# Reading an antibody interface with a DUF3237 protein

The target is a DUF3237 family protein from Bacillaceae, possibly one domain of it: MKEPSLKKVMSLQIEVDEPIVAGQTGLGKRQLIPIRGGTVSGAVKGRVLPGGADAQIIRPNGRVDLSARYALETEEHEGVIVENNG

The starting binder is an antibody Fv: VH: QVQLVQSGAEVKKPGASVKVSCKASGYTFTGYSINWVRQAPGQGLEWMGWIIPFSGRTNYAQKVQGRVTMTADTSTSTAYMDLRSLRSDDTAVYYCARMPLYVIFDMDPNDEVWGQGTTVTVSS VL: DIVMTQTPLSLSVTPGQPASISCKSSQSVPQILGRNQLYWYLQKPGQPPQLLIYEVSNRASGVPDRFSGSGSGTDFTLKISRVEAEDVGIYYCMQRGVRRHTFGQGTKVEIK

Here is the predicted structure of the unmutated complex.
């Protein structure tokens, strides 16, 4: 059985900041969207920790490849690393 | 239940300022943005800006940049929109709306909530 | 800023018939954390706007399944499979950018 969906136990609301443009490459435009915080709600409660980012490549055809990495802290002070890829 | 209640109608002269309030109840004043949207008579919706009350971060529409200040008082759960140097074309209904930040997973039914609107009339 | 252009601006529909509204953006609508930031709203007469569709295709709570959204990049569509009297109003698309949000100019839907 595949890993259960996170939405069965929590929902996230994530605050981001202005993209940091790292440059133009042959693969496309590289940028980081900083993650500044957020909230965790549902059966698990807590907060989104600052310091993560959504790393993106915007291809010449307009498609976006992304890899986001960030941490959560539960009300019980347990850490969880989250990775979102697209 | 989550509610946004806005201050009452205002009549102003050109050159004056207006400050519209938006009092939130039924939730903790974190994890959401407060957006301000206006609508001139017979016209479409125009986004004016947002504030994240916890951090105080703001962004404003280019058309009103320099004339608008958005603030929030977390101790009273109230957001404010201050629009200066009013012109007749600022006559509109001004809405505040609580909108979620960037959501992972399904949106909660109560994540987006709109105030009732505040009519601001600017006339000589 | 991203300009959102809706077509048509006005639509008169026989009850029970489908309706389709196009929203085109001047540049790709932002994708943040894997989610395209394109939203649809309905404003009924005398009311504040209400959210219908979030992130292109997801119906907000309480929105009937006759409403559907689709699209990607710069081209987005809202469809109503069978228009009912309660669907009368002005429909807006909106993009939510990291900095700034932009509404389309609206599409008025009426019953003929």
């Amino acid at each position: 059985m595949k890993e259960p969906s996170l939405k069965k136990v929590m929902s996230l609301q994530i605050e981001v900041d202005e993209p940091i443009v790292a440059g133009q490459t042959g693969l496309g435009k590289r940028q980081l969207i900083p993650i500044r915080g957020g909230t965790v709600s549902g059966a698990v409660k807590g907060r989104v920790l600052p310091g993560g980012a959504d790393a993106q490549i915007i291809r010449p055809n307009g498609r976006v490849d992304l890899s986001a990495r960030y941490a959560l802290e539960t009300e019980e002070h347990e850490g969880v690393i989250v990775e979102n890829n697209g | 239940q989550v509610q946004l209640v806005q201050s009452g109608a205002e009549v102003k002269k050109p050159g004056a300022s207006v400050k519209v309030s938006c009092k939130a109840s039924g939730y903790t004043f974190t994890g959401y943005s407060i957006n301000w949207v206006r609508q001139a008579p017979g016209q479409g919706l125009e986004w004016m800006g947002w504030i994240i009350p916890f951090s105080g971060r703001t962004n404003y529409a280019q058309k009103v940049q320099g004339r608008v200040t958005m603030t929030a008082d977390t101790s009273t759960s109230t957001a404010y929109m201050d629009l200066r140097s009013l012109r007749s074309d600022d006559t509109a209904v001004y809405y505040c709306a609580r909108m979620p930040l960037y959501v992972i997973f399904d949106m909660d039914p109560n994540d987006e909530v709109w105030g009732q609107g505040t009519t601001v009339t600017v006339s000589s | 800023d991203i300009v959102m252009t809706q077509t048509p601006l006005s639509l008169s529909v026989t009850p029970g018939q489908p309706a389709s509204i196009s929203c085109k953006s001047s540049q790709s609508v932002p994708q943040i954390l894997g989610r395209n930031q394109l939203y649809w709203y309905l404003q009924k007469p005398g009311q504040p706007p209400q959210l219908l569709i979030y992130e292109v295709s997801n119906r907000a709570s309480g929105v009937p399944d006759r409403f559907s959204g689709s699209g990607s990049g710069t081209d987005f569509t809202l469809k109503i499979s069978r228009v009912e009297a309660e669907d009368v109003g002005i429909y807006y698309c909106m993009q939510r950018g990291v900095r700034r949000h932009t509404f389309g100019q609206g599409t008025k839907v009426e019953i003929k």

Binder residues are marked HC (heavy chain) or LC (light chain), and unmarked residues are the target's. Numbering is sequential along each chain, not an antibody scheme. All structures and binding effects are computed, not measured.

The site centers on the strand from M10 to V16. Initially, CDR-H3 pairs with its backbone, CDR-H2 meets E15 and D17, and the light chain reaches E18, P19, D54 and Q56. Each candidate is built from and compared with the working design, the best so far.

## Candidate 1

HC I52 rests against E15, HC R57 forms salt bridges with E15 and D17, and HC D111 grazes Q13. Is HC I52->F + HC R57->H + HC D111->G a gain or a loss for binding?

A predicted loss. The complex cannot be placed with confidence, so its contacts are unknown. Removing a positive charge beside two acids is a plausible cause.

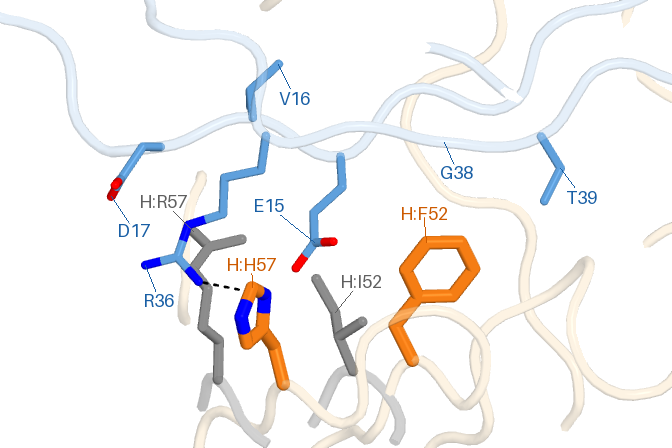
HC R57->H and HC I52->F near E15, V16 and D17, with old side chains gray, new ones orange and target residues blue. Dashes in these pictures mark polar contacts in a single prediction; the description keeps to bonds found in a majority of the models.

## Candidate 2

HC I104 pairs with the L12 backbone and lies against L12 and I14, while HC F54 and HC M107 lack steady contacts. If we make HC F54->R + HC I104->V + HC M107->L, do we lose affinity?

No, predicted affinity rises, and this becomes the working design. HC V104 keeps the isoleucine's contacts, and HC R54 brushes G38 and T39. HC L107 meets K8, V9 and M10 and hydrogen-bonds to S11 through its backbone, while HC F105 gains backbone pairing with L12. Fuller engagement of the strand may outweigh HC Y32 losing Q13.

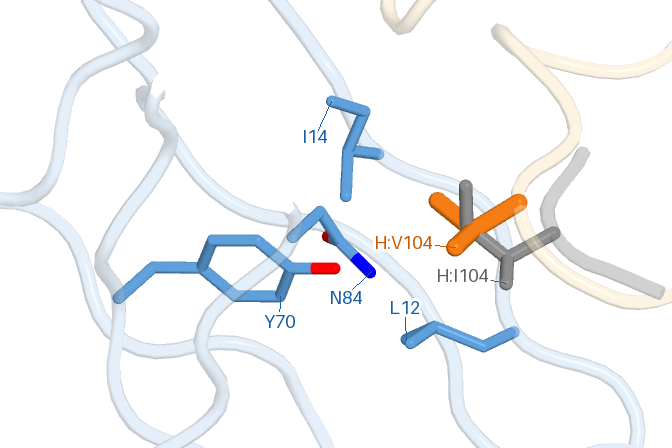
HC I104->V with L12, I14, Y70 and N84.

## Candidate 3

HC R57 bridges E15 and D17, HC D108 skims S11, and LC I32 skims V16 and I33. Does HC R57->N + HC D108->T + LC I32->L strengthen the hold?

No, modelled binding weakens. HC N57 makes neither salt bridge, HC T108 has no steady partner, and LC L32 stays peripheral. Lost charge pairing probably matters, though two backbone bonds to the strand also disappear.

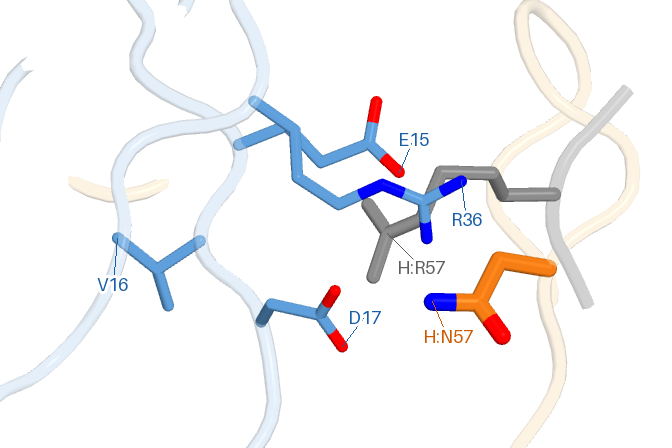
HC R57->N with E15, V16, D17 and R36.

## Candidate 4

HC I52 touches E15, HC F105 covers L6, K7 and L12, and LC I32 is marginal. After HC I52->V + HC F105->W + LC I32->V, does binding go down?

No, it is predicted to stay about level, and the working design stands. HC V52 still touches E15, LC V32 grazes V16, and HC W105 covers L6, M10 and L12. This largely nonpolar patch seems to accept either aromatic ring.

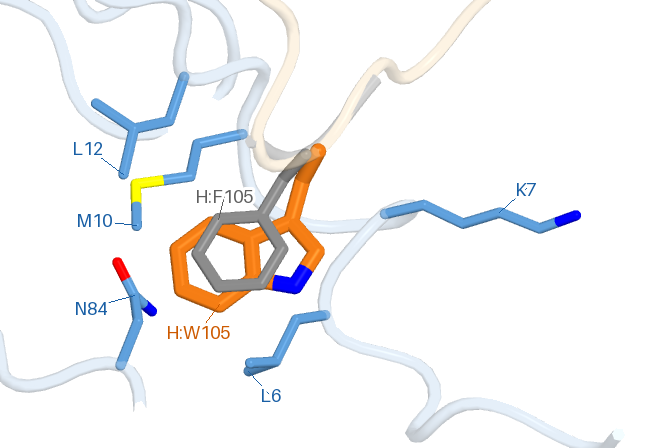
HC F105->W with L6, K7, M10 and L12.

## Candidate 5

HC S55 grazes E15, LC L33 leans on I14, and LC V98 lies along V16 through P19. Will HC S55->T + LC L33->Y + LC V98->T bind worse?

Yes, worse in the prediction. HC T55 changes little, and LC Y33 adds A68 and a hydrogen bond to N84, but LC T98 loses steady contact. Trading a methyl for a hydroxyl may spoil the nonpolar fit there.

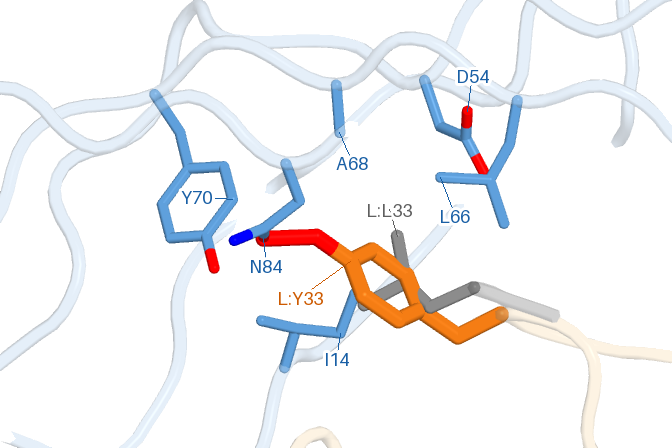
LC L33->Y with I14, A68 and N84.

## Candidate 6

HC I52 contacts E15, and HC V104 sits against L12 and I14. Is HC I52->R + HC V104->L a gain or a loss?

A computed loss. HC R52 forms a salt bridge with E15, but HC R57 loses its own, so the arginines may compete. HC L104 keeps the valine's contacts, although HC F105 loses backbone pairing with L12.

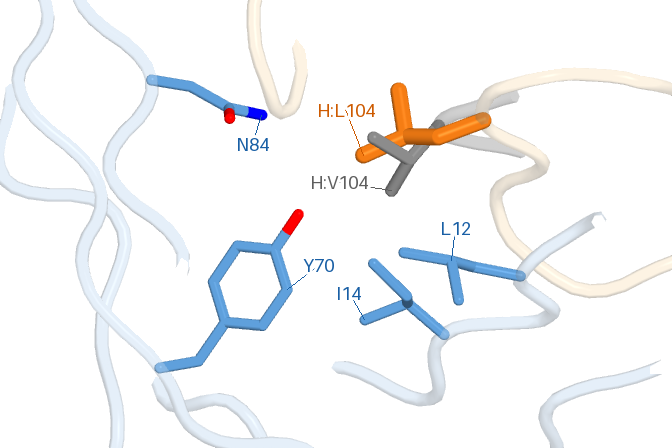
HC V104->L with L12, I14, Y70 and N84.

## Candidate 7

HC G31 lightly touches Q13 and T39, as HC S55 does E15. If we make HC G31->L + HC S55->L, do we lose affinity?

Yes, predicted affinity falls. HC L31 settles against T39, and HC L55 only grazes E15. The contacts do not explain the drop, though leucine may suit these polar surroundings poorly.

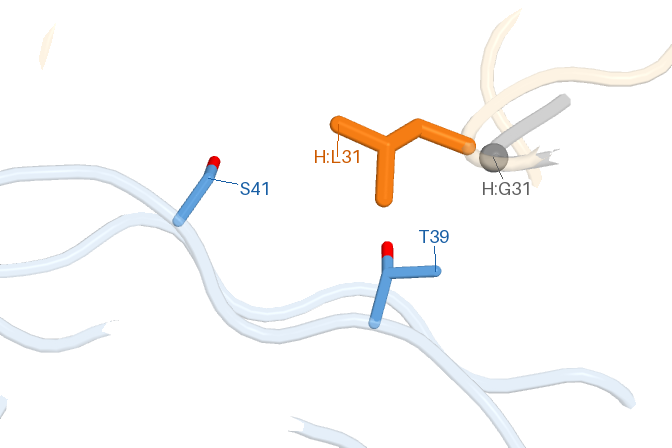
HC G31->L with T39 and S41.

## Candidate 8

HC G31 skims Q13 and T39, and HC N110 has no steady partner. LC Q31 touches V64 and bonds to Q56 through its backbone. Does HC G31->S + HC N110->Y + LC Q31->V strengthen the hold?

Yes, modelled binding strengthens, and all three substitutions enter the working design. Each position keeps its previous contact pattern, while HC F105 loses L6 and its backbone pairing with L12. Valine may suit nonpolar V64, but the gain has no clear source.

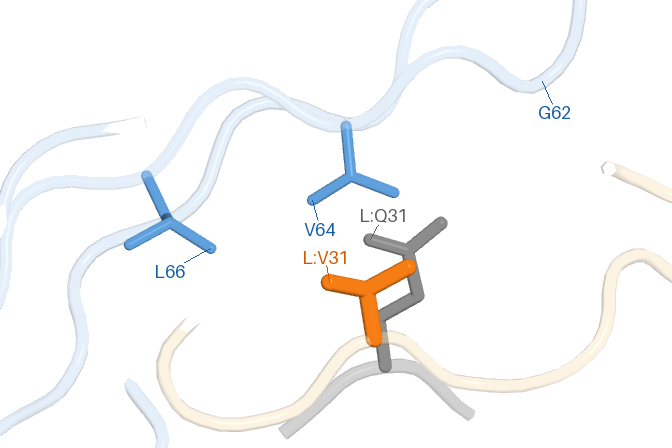
LC Q31->V with G62, V64 and L66.

## Candidate 9

HC S31 skims Q13 and T39, HC I52 touches E15, and HC V104 contacts L12 and I14. After HC S31->G + HC I52->L + HC V104->W, does binding go down?

Yes, sharply in the prediction. HC G31 and HC L52 keep their contacts, but HC W104 exchanges I14 for N84. HC S55 and HC R57 lose hydrogen bonds to E15 and V16, suggesting that the bulky indole may shift the binder.

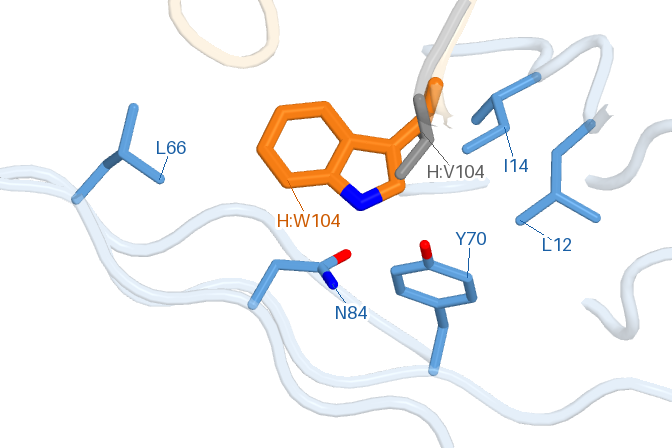
HC V104->W with L12, I14 and N84.

## Candidate 10

HC I52 rests on E15, and HC F105 on M10 and L12. Will HC I52->L + HC F105->N bind worse?

Yes, it is expected to. HC L52 retains E15, while HC N105 touches L6 and K7 in place of M10 and L12. A small amide is probably a poor cover for those hydrophobic side chains.

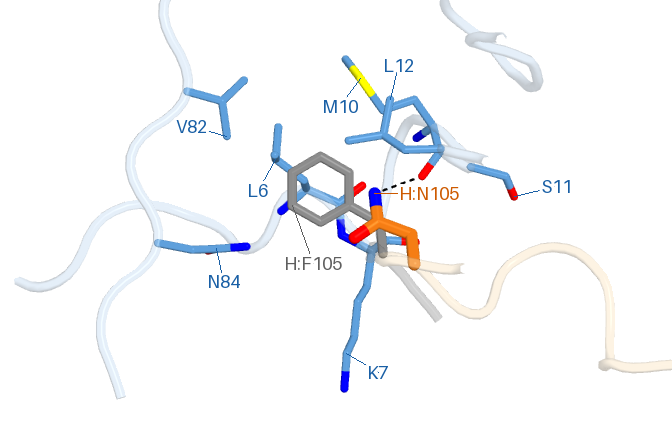
HC F105->N with L6, K7, M10 and L12.

## Candidate 11

Neither HC P109 nor HC D111 steadily touches the target. Is HC P109->D + HC D111->N a gain or a loss?

A predicted gain, and the working design takes both. Neither new residue makes steady contact, but HC R54 bonds to the R36 backbone, HC F105 regains L6, and the HC D106 backbone bonds to S11. The effect may be indirect, through the shape of CDR-H3.

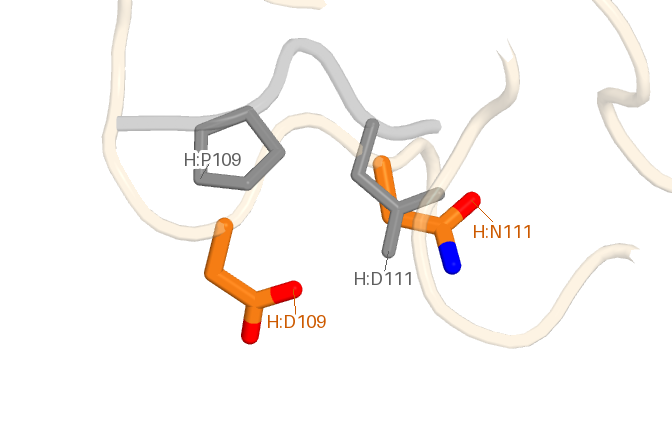
HC P109->D and HC D111->N, with no target residue close enough to draw.

## Candidate 12

HC Y102 pairs with the I14 backbone and covers V16, HC V103 grazes L12 and Q13, and HC F105 spans L6, K7, M10 and L12. If we make HC Y102->V + HC V103->L + HC F105->L, do we lose affinity?

Yes, computed affinity falls. HC L103 gains firmer contact with Q13, but HC V102 loses V16, and HC L105 covers only L6 despite bonding to S11. The smaller side chains probably bury less surface than the two rings.

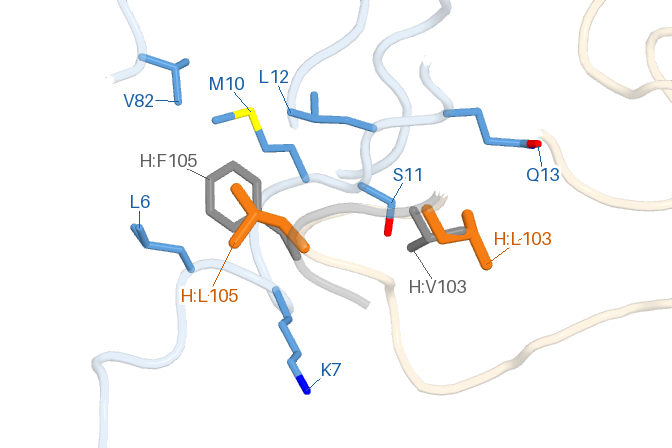
HC F105->L and HC V103->L with L6, M10, L12 and Q13.

## Candidate 13

HC S31 now rests on T39, and HC Y102 contacts I14 and V16. Does HC S31->D + HC Y102->R strengthen the hold?

No, predicted binding weakens. Both positions keep their partners, but HC R54 loses its E15 salt bridge and its contacts with R36 and G37. The new charges may disturb that network.

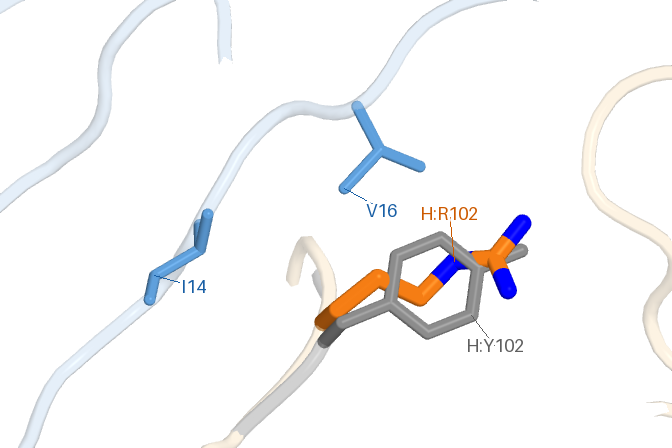
HC Y102->R with I14 and V16.

## Candidate 14

HC P100 grazes Q13, HC L101 lies along Q13 through E15, and the HC D106 backbone bonds to S11. After HC P100->E + HC L101->F + HC D106->S, does binding go down?

Yes, the model predicts a large drop. HC E100 hydrogen-bonds to Q13 and HC F101 keeps the leucine's contacts, but HC S106 loses the S11 bond. Other contacts come and go without explaining the drop's size. Losing proline's rigidity might contribute.

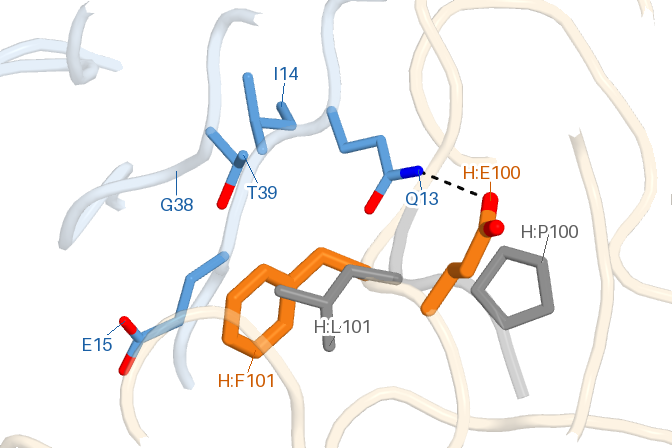
HC L101->F and HC P100->E with Q13, I14 and E15.

## Candidate 15

HC D109 and LC N36 both lack steady contacts. Will HC D109->N + LC N36->T bind worse?

Yes, by prediction. HC N109 brushes S11, Q13 and S41, and LC T36 still has no steady partner. HC L107 shifts toward V9 and M10, while HC R54 and HC D106 lose their bonds to R36 and S11. The loop may have rearranged.

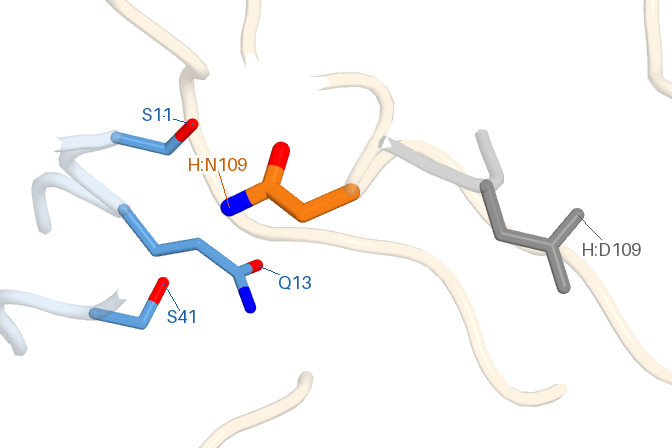
HC D109->N with S11, Q13 and S41, the old binder laid onto the new pose.

## Candidate 16

HC D106 bonds to S11 through its backbone, and HC E112 has no steady contact. Is HC D106->E + HC E112->H a gain or a loss?

A modelled gain, and both join the working design. HC E106 keeps the S11 bond, and HC H112 finds no steady partner. Two hydrogen bonds vanish elsewhere, so the contacts leave this result unexplained.

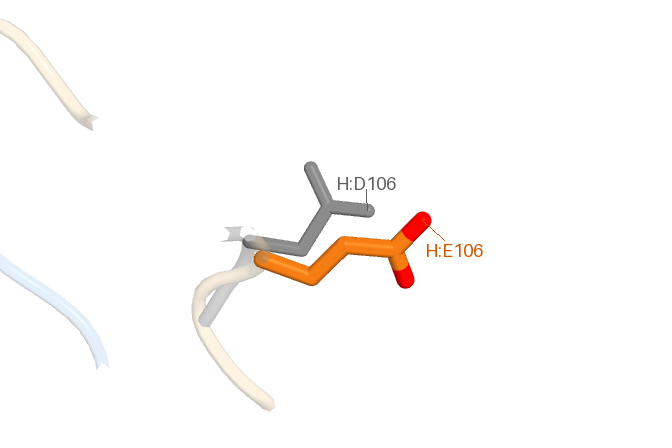
HC D106->E, with no target residue close enough to draw.

## Candidate 17

HC Y32 lies against Q13, while HC R54 touches G37 and forms a salt bridge with E15. If we make HC Y32->H + HC R54->K, do we lose affinity?

Yes, predicted affinity declines. HC H32 only skims Q13, and HC K54 only skims T39. Lysine keeps the charge but may lack the reach and flat bonding group that let arginine engage E15.

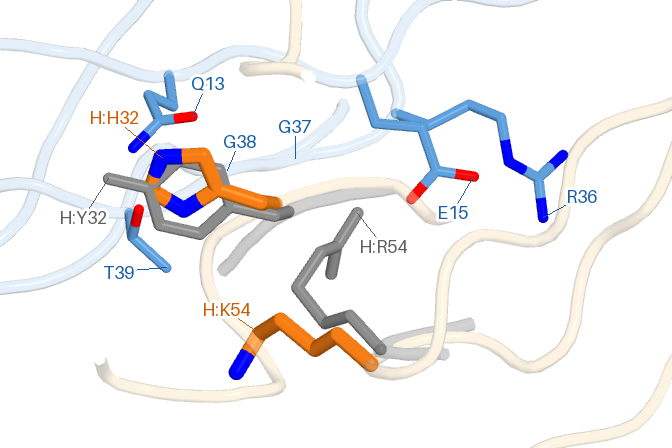
HC R54->K and HC Y32->H with Q13, E15, G37 and T39.

## Candidate 18

HC L107 now just grazes S11, Q13 and S41, and LC R99 forms a salt bridge with E18. Does HC L107->F + LC R99->Y strengthen the hold?

No, computed binding weakens. HC F107 settles on Q13, and LC Y99 still touches E18, but without the salt bridge. That lost charge pair is the likeliest cause.

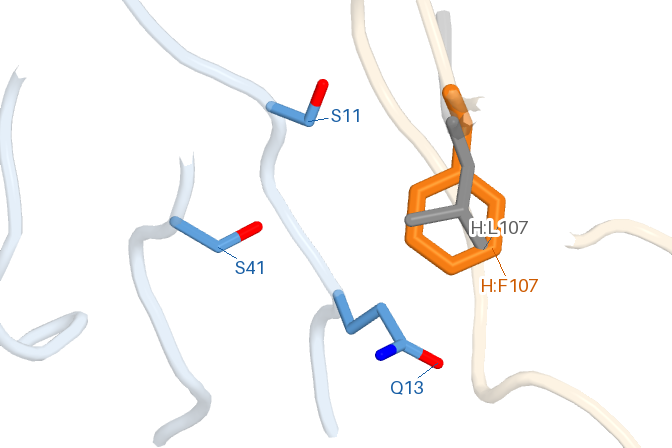
HC L107->F with S11, Q13 and S41.

## What the target wants

The best design is candidate 16, which also carries the substitutions of candidates 2, 8 and 11: VH: QVQLVQSGAEVKKPGASVKVSCKASGYTFTSYSINWVRQAPGQGLEWMGWIIPRSGRTNYAQKVQGRVTMTADTSTSTAYMDLRSLRSDDTAVYYCARMPLYVVFELDDYNHVWGQGTTVTVSS VL: DIVMTQTPLSLSVTPGQPASISCKSSQSVPVILGRNQLYWYLQKPGQPPQLLIYEVSNRASGVPDRFSGSGSGTDFTLKISRVEAEDVGIYYCMQRGVRRHTFGQGTKVEIK

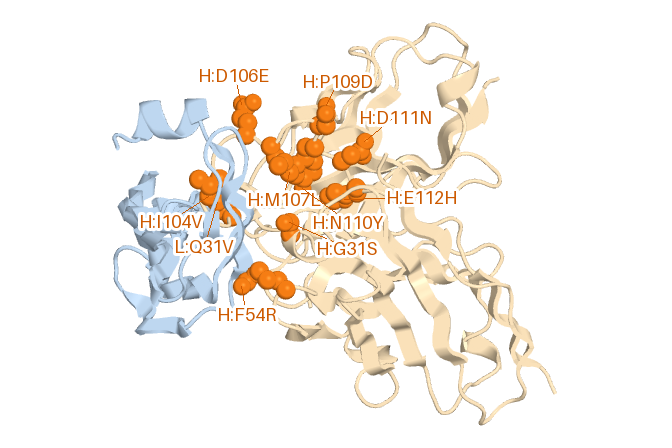
The final complex, target pale blue and binder pale orange, with side chains that differ from the start as orange spheres.

Its interface is confidently modelled, and its predicted binding is far better than the start's. Because substitutions came in groups, each position's role is an inference.

The predictions favor a CDR-H3 that hydrogen-bonds along S11 to I14 through the backbones of HC L101, HC Y102, HC V104 and HC E106. They favor a compact branched side chain at HC 104 and aromatic rings at HC 102 and HC 105, covering V16 and the L6, M10 and L12 patch respectively. HC Y32 adds contact with Q13.

Around the acidic E15, D17 and E18, they favor arginines at HC 54, HC 57 and LC 99, supported by HC I52 and the HC S55 hydroxyl. Aliphatic side chains at LC 31, LC 33 and LC 98 suit V64, I14 and the V16 to P19 stretch respectively.

They disfavor replacing those arginines, adding another at HC 52, placing tryptophan at HC 104, shrinking either CDR-H3 ring, or making LC 98 polar. A new contact is no guarantee of better predicted binding, especially when established ones are lost.